The binder, an antibody Fv, covers a mostly helical surface of a plasmid stabilization protein from Nocardioidaceae. Hydrophobic side chains lie there among many acidic ones, and a strand near the target's N terminus borders the site.

Target sequence: MTYQVVWADEALQSAEAYVDDDPIGLIQVFDTVDTLTETPRDVGAYAWGKDRYRLRVGRYRIIYVVEERRVTVAVIHLGRRSI

Starting design: VH: QVQLVQSGAEVKKPGASVKVSCKASGYTFTYGIINWMRQAPGQGLEWMGWIDAGDGETTYADKFQGRVTFTLDTSISTAYMELSRLRSDDTAVYYCARNFDPLRDLRHMKWGQGTLVTVSS VL: DVVMTQSPLSLPVTLGQPASISCRSSQSLVNKKGYNLLHWYLQKPGQSPQLLIYLASNRAWGVPDRFSGSGSGTDFTLKISRVEAEDVGVYYCMQVLQEPLTFGQGTKLEIK

This is the structural model for those sequences.
Amino acid sequence: MTYQVVWADEALQSAEAYVDDDPIGLIQVFDTVDTLTETPRDVGAYAWGKDRYRLRVGRYRIIYVVEERRVTVAVIHLGRRSI
Amino acid sequence: QVQLVQSGAEVKKPGASVKVSCKASGYTFTYGIINWMRQAPGQGLEWMGWIDAGDGETTYADKFQGRVTFTLDTSISTAYMELSRLRSDDTAVYYCARNFDPLRDLRHMKWGQGTLVTVSS
Amino acid sequence: DVVMTQSPLSLPVTLGQPASISCRSSQSLVNKKGYNLLHWYLQKPGQSPQLLIYLASNRAWGVPDRFSGSGSGTDFTLKISRVEAEDVGVYYCMQVLQEPLTFGQGTKLEIK
């Protein structure tokens, strides 16, 4: 089953802000998130509630929700850890 | 995966037009920029331009300006490329490729499977 | 237009041996932030191009670590440390600094 990945506006705005100073890292984020279309419960993701997951990609933290009825992975948060 | 599925192969006569479709899935279509490339048999790749699925803005490579038109049907997440006044040297595999808007200036693309267009008399 | 020149255009390689492909641009590909706007693609027989290396030196998702990219400015190199049968195809460098986007001529890698 192939899920659609949808970015919430706030998460997408964070991605746009990060891409200017870290394009390498953001390409990794987008490519990793795109794999969720096939594997919405990525082995590296932690369940965080019933349908909520936390995924780390390098220095980035992603929170996403799996909406089974809509066959959708909704990315609701993208943050970046300080070094 | 993000997928771009293109329409099937076409055979056209010189002077005709061809319209290739590119149906997208796995992402919000209006956040994508659809690039078009072509590859003549045994040759390298050539960029034709792009269309922004969010607002319909287009750019055409100078070589194709006046012969190529990019359009959209956002209700079915589909982009189209129409090439007119076909010549035999337009025989090529035509590719669509999605660039996700936050990565716009980096041109990080995912490619469709290609569509062979053969122009012969 | 930015002209991209690859060498060699034909690269026969023995399985398990290294391979090296050069790509040169007619002008610097460094953007204002210091990134090299150069990608490498592999087109396997009968397939569409697939990304191997982005921004000169970064492996795309799922690409084995036997692939590496290097270089800056106008001179770029793709290396395969140990060629495998699945590596057969045509390798392209692509500049994404300015429109029109342009590709090298391609390097056909074959097992000899």

Numbering is sequential along each chain. Structures and effects alike come from computer prediction of the interface, with nothing measured in a laboratory. At the start, CDR-H3 covers target Leu12, Ile27 and Phe30, the light chain gathers around target Pro23 and Ile24, and CDR-H1 meets the strand. Each round alters the best design so far, called the template.

## Round 1

Heavy-chain F100Y, in CDR-H3, lowers predicted affinity. The phenylalanine rests against target Trp7, Leu12 and Phe30. An added hydroxyl may be hard to accommodate in this version of the loop, but the variant cannot be placed reliably, so the cause is uncertain. The starting design remains the template.

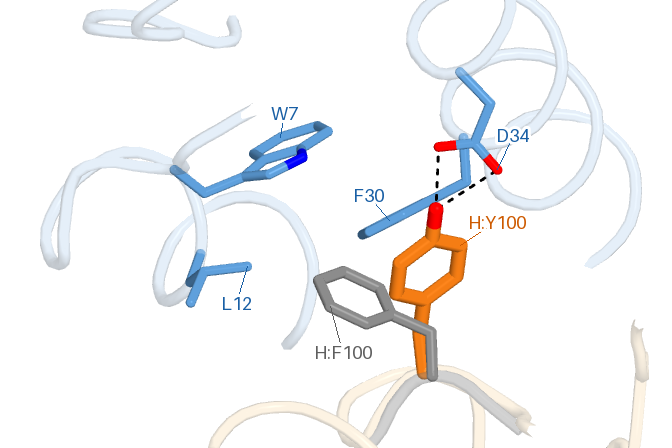
Heavy-chain F100Y near target Trp7, Leu12, Phe30 and Asp34, with the old side chain gray, the new one orange and target residues blue. Only one of the repeated predictions is pictured each time, with dashes for its possible hydrogen bonds; the text counts only contacts that most of the models share.

## Round 2

With heavy-chain F100L, L106V and H108A, computed binding goes down sharply. The original CDR-H3 residues together cover target Trp7, Leu12, Pro23, Ile27 and Phe30, and the histidine hydrogen-bonds to target Asp31. Shrinking all three plausibly costs packing and that bond, though no dependable structure confirms it. None is kept.

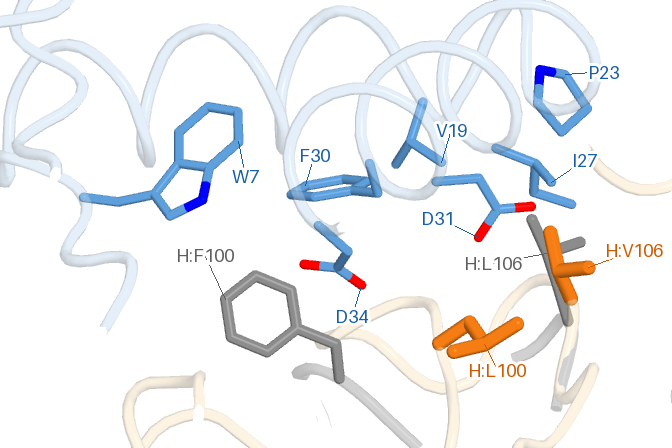
Heavy-chain F100L and L106V, laid onto the template's pose near target Trp7, Pro23, Ile27 and Phe30.

## Round 3

Heavy-chain H108K underperforms in silico by a wide margin and is dropped. The histidine lies against target Ile27 while bonding to Asp31. Lysine could complement that acid, but its flexible chain may substitute poorly for a compact ring. The variant's own contacts are unresolved.

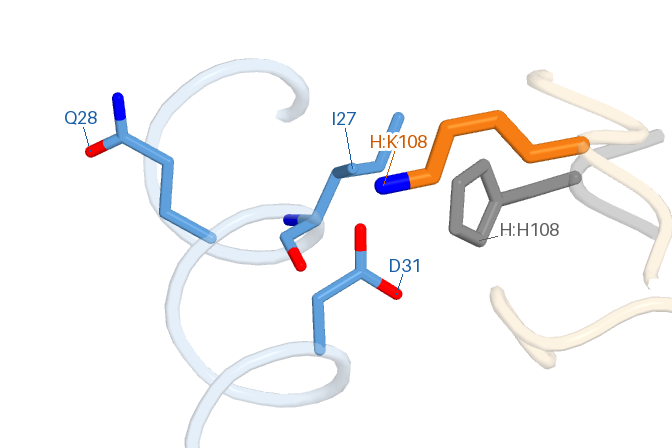
Heavy-chain H108K, laid onto the template's pose beside target Ile27, Gln28 and Asp31.

## Round 4

Predicted affinity is higher with heavy-chain P102V, which enters the template. In CDR-H3, the proline touches target Leu12, Glu16 and Phe30, while valine exchanges Leu12 for Ala15. Elsewhere, heavy-chain Gln1 gains packing against target Glu38, heavy-chain Phe100 leaves target Leu12, and heavy-chain Lys110 loses its salt bridge to target Asp34. The branched side chain may fit the helix better, or removing proline may let the loop settle.

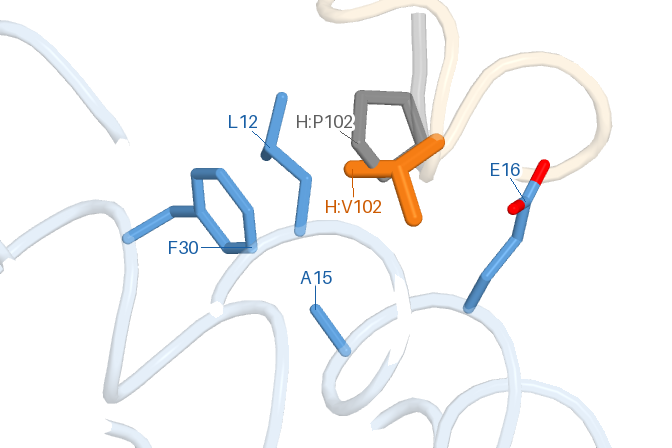
Heavy-chain P102V among target Leu12, Ala15, Glu16 and Phe30.

## Round 5

Heavy-chain H108R with light-chain L55I and N58V gives much lower predicted affinity, and the template stands. The replacements remove the histidine at target Asp31 and alter two CDR-L2 residues covering target Pro23 and Ile24. The resulting complex is too uncertain to show which change matters.

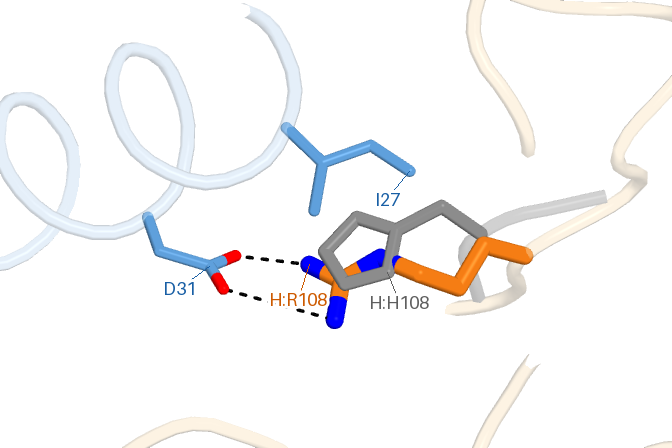
Heavy-chain H108R beside target Ile27 and Asp31.

## Round 6

Heavy-chain V102N sends computed binding steeply down. Valine offers a nonpolar surface to target Ala15, Glu16 and Phe30, and a polar amide probably suits that spot poorly, although its placement is unknown. Valine stays.

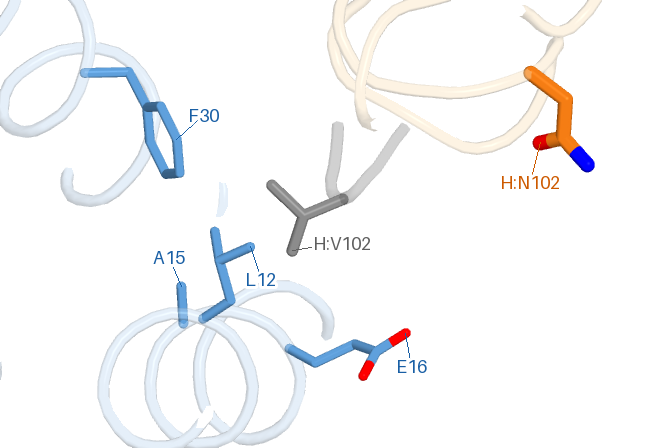
Heavy-chain V102N, laid onto the template's pose near target Leu12, Ala15, Glu16 and Phe30.

## Round 7

The combination of heavy-chain F100H, V102I and H108N underperforms in silico and is set aside. The new histidine still meets target Phe30, and isoleucine adds target Leu12 and Val19 to valine's contacts. Asparagine, however, loses target Asp31, and heavy-chain Tyr31 no longer bonds to target Asp9. The wider packing apparently fails to offset the losses.

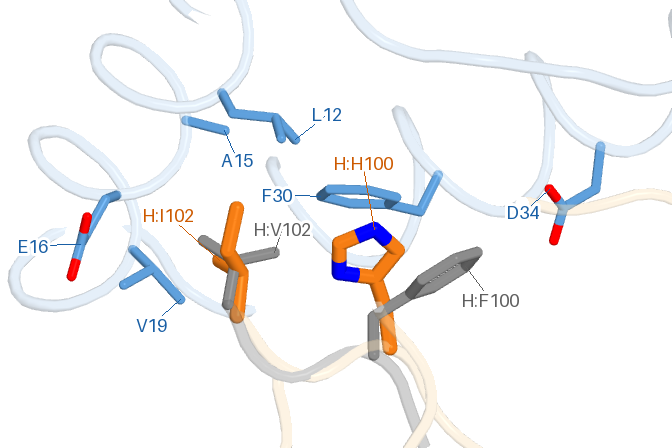
Heavy-chain V102I and F100H with target Leu12, Ala15, Glu16, Val19 and Phe30.

## Round 8

On its own, heavy-chain H108N lowers predicted affinity. Asparagine keeps the contact with target Ile27 but neither touches nor hydrogen-bonds to Asp31. This isolated change suggests that histidine's reach to the acid matters, and the template retains it.

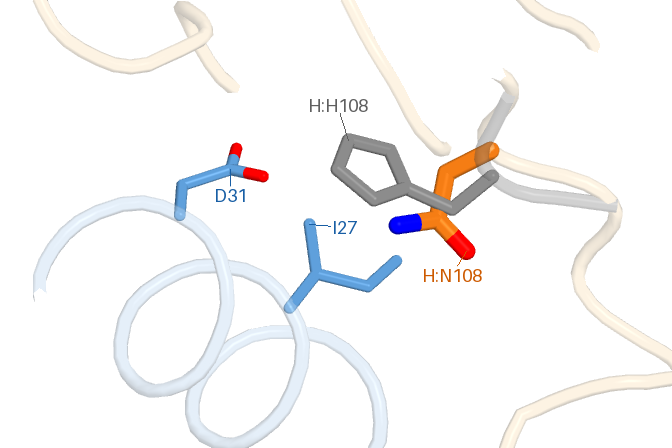
Heavy-chain H108N beside target Ile27 and Asp31.

## Round 9

Computed binding falls far below the template's with heavy-chain V102P, R104P and H108K, so none carries forward. The set undoes round 4, repeats round 3 and puts proline at a CDR-H3 position with no consistent target contact. That proline could distort the loop, but there is no trustworthy structure to tell.

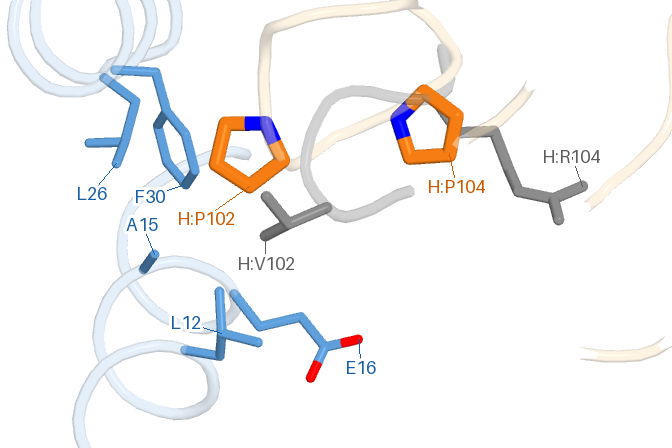
Heavy-chain V102P and R104P, laid onto the template's pose near target Leu12, Ala15, Glu16, Leu26 and Phe30.

## Round 10

Heavy-chain Y27S, in CDR-H1, greatly underperforms in silico and is discarded. Both residues only graze target Gln4 and Val5, so direct contacts do not explain the drop. Farther away, heavy-chain Arg98 loses its salt bridge to target Asp34, and light-chain Tyr35 its bond to the backbone of target Asp21. Heavy-chain Thr28 gains a backbone bond to target Val5, and heavy-chain Lys110 pairs with target Asp34. These scattered shifts suggest that the replaced tyrosine supports the binder's own loops.

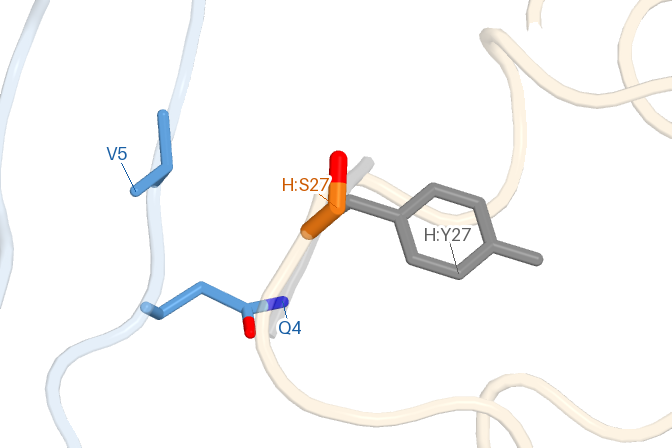
Heavy-chain Y27S next to target Gln4 and Val5.

## Round 11

Computed binding goes up sharply with heavy-chain Y31D, F100Y and D101R, and all three join the template. Heavy-chain Tyr100 keeps its ring on target Phe30 and adds a hydrogen bond to target Asp34. Heavy-chain Asp31 gives up the former tyrosine's bond to target Asp9 and only brushes target Trp7 and Leu12.

Neither residue at heavy-chain position 101 holds a steady contact here. The aspartate lies near target Glu16 in the starting design, however, and reversing its charge may suit this acidic surface. Since F100Y alone underperforms in round 1, its effect may depend on its neighbours, and no single replacement can take the credit.

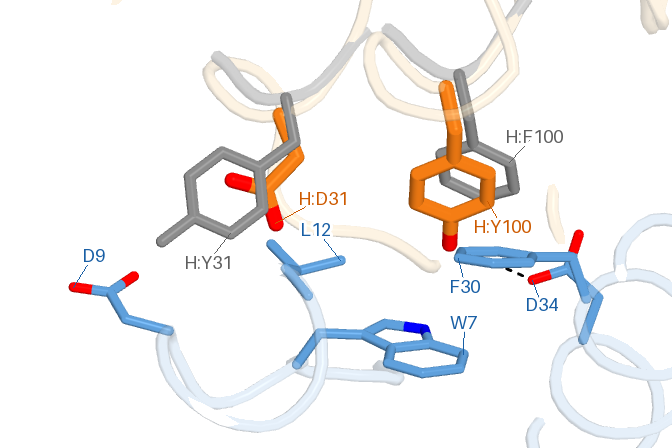
Heavy-chain F100Y and Y31D with target Trp7, Asp9, Leu12, Phe30 and Asp34.

## Round 12

Light-chain V96I leaves predicted affinity essentially unchanged. Neither side chain at this CDR-L3 position consistently reaches the target, which probably explains why an extra carbon matters little. The template keeps valine.

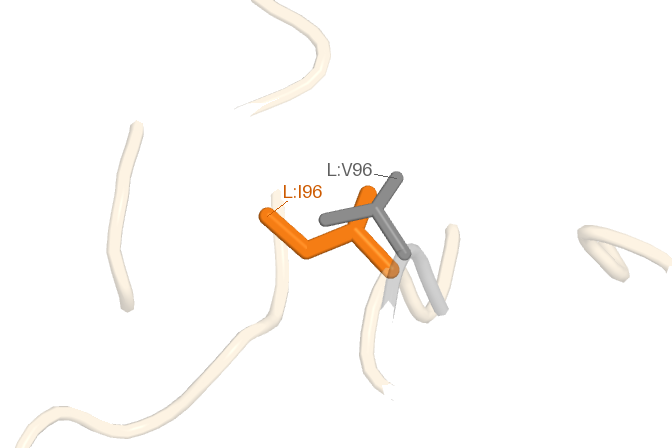
Light-chain V96I, with no target residue near enough to draw.

## Round 13

Heavy-chain Y100I and V102I with light-chain Y35I lower predicted affinity and are not adopted. Heavy-chain Ile100 touches target Phe30 but cannot bond to Asp34, while heavy-chain Ile102 matches valine's contacts. In CDR-L1, light-chain Ile35 keeps target Pro23 but loses Ile24 and the hydrogen bond to the Asp21 backbone. Light-chain Tyr54 and Leu55 also shed contacts, so a looser light-chain fit may contribute.

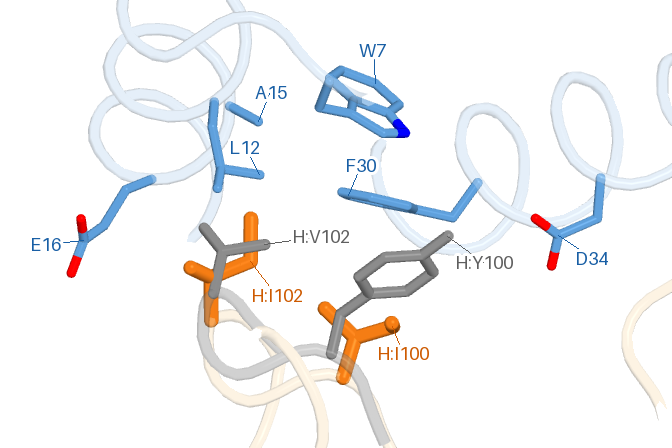
Heavy-chain V102I and Y100I with target Ala15, Glu16, Phe30 and Asp34.

## Round 14

A variant carrying heavy-chain D31Y and H108K and light-chain A60S underperforms in silico, leaving the template in place. The restored tyrosine lies against target Trp7 and Leu12 and bonds to the Trp7 backbone. Lysine touches target Ile27 and forms a salt bridge with target Asp31, while light-chain position 60 makes no steady contact either way. These local contacts look favourable, so the cost may lie elsewhere: light-chain Tyr35 loses its bond to target Asp21, and light-chain Leu55 leaves target Pro23.

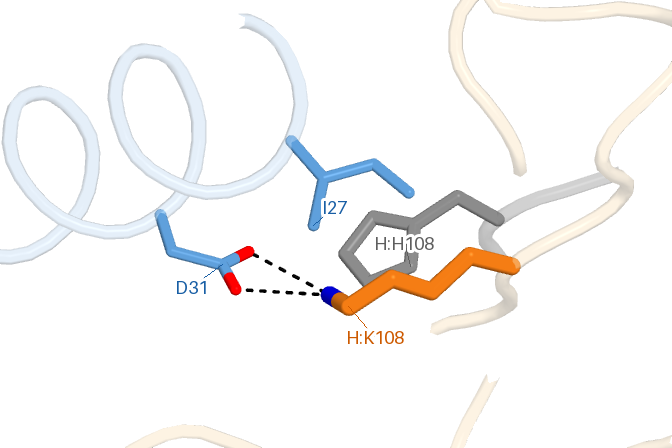
Heavy-chain H108K beside target Ile27 and Asp31.

## Round 15

Computed binding holds about level with heavy-chain G26M and Y100I and light-chain W61R, and the template is retained. Methionine preserves glycine's backbone bond to target Val5 and adds contact with Thr2, while arginine takes over tryptophan's contact with target Thr35. Isoleucine stays on target Phe30, but target Asp34 loses both the tyrosine hydrogen bond and its salt bridge to heavy-chain Arg98. Other gains may compensate, as heavy-chain Val102 reaches target Val19 and heavy-chain Lys110 pairs with target Asp31.

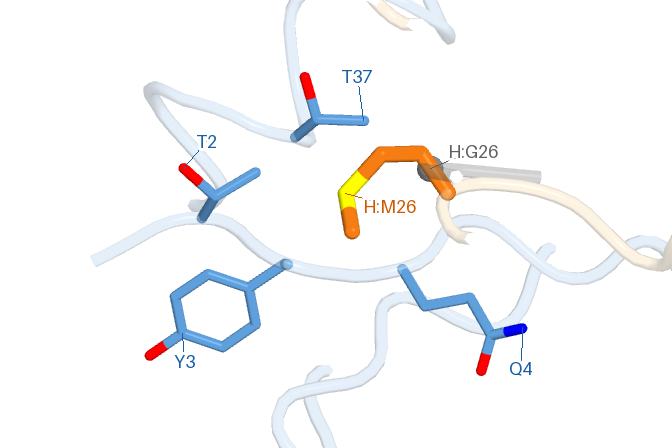
Heavy-chain G26M near target Thr2, Tyr3, Gln4 and Thr37.

## Final design

The best design is the template from round 11, carrying heavy-chain Y31D, F100Y, D101R and P102V. Its predicted affinity is far higher than that of the starting design, and its interface is modelled with confidence.

Final sequence: VH: QVQLVQSGAEVKKPGASVKVSCKASGYTFTDGIINWMRQAPGQGLEWMGWIDAGDGETTYADKFQGRVTFTLDTSISTAYMELSRLRSDDTAVYYCARNYRVLRDLRHMKWGQGTLVTVSS VL: DVVMTQSPLSLPVTLGQPASISCRSSQSLVNKKGYNLLHWYLQKPGQSPQLLIYLASNRAWGVPDRFSGSGSGTDFTLKISRVEAEDVGVYYCMQVLQEPLTFGQGTKLEIK

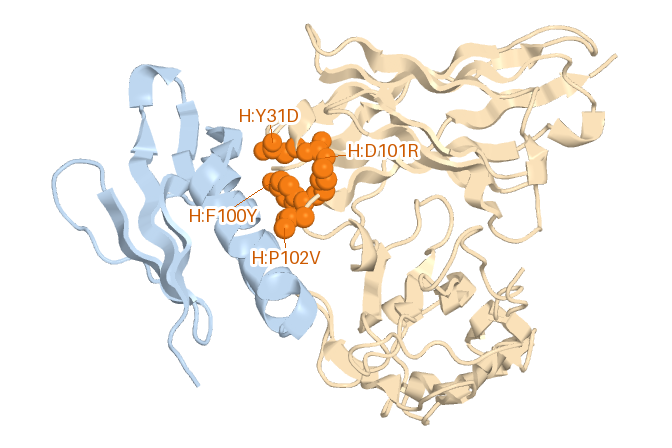
The whole final complex, with the target pale blue, the binder pale orange and side chains that differ from the start as orange spheres.

## What the target wants

The predictions favor a CDR-H3 that covers target Ile27 and Phe30 while bonding to the neighbouring acids. The clearest preferences are a small, branched, nonpolar residue at heavy-chain position 102, where valine outperforms proline and asparagine, and histidine at heavy-chain position 108, against target Ile27 and Asp31. Heavy-chain Tyr100 joins heavy-chain Arg98 at target Asp34, but it is favored only in the company of heavy-chain Asp31, Arg101 and Val102.

Around this core, the predictions favor keeping heavy-chain Tyr27, probably for structural support, and, on less direct evidence, light-chain Tyr35 against target Asp21, Pro23 and Ile24. They argue against shrinking several CDR-H3 side chains together, and against exchanging heavy-chain His108 for lysine or arginine merely because the target is acidic. Every variant lacking that histidine has lower computed binding, even one that forms a salt bridge in its place.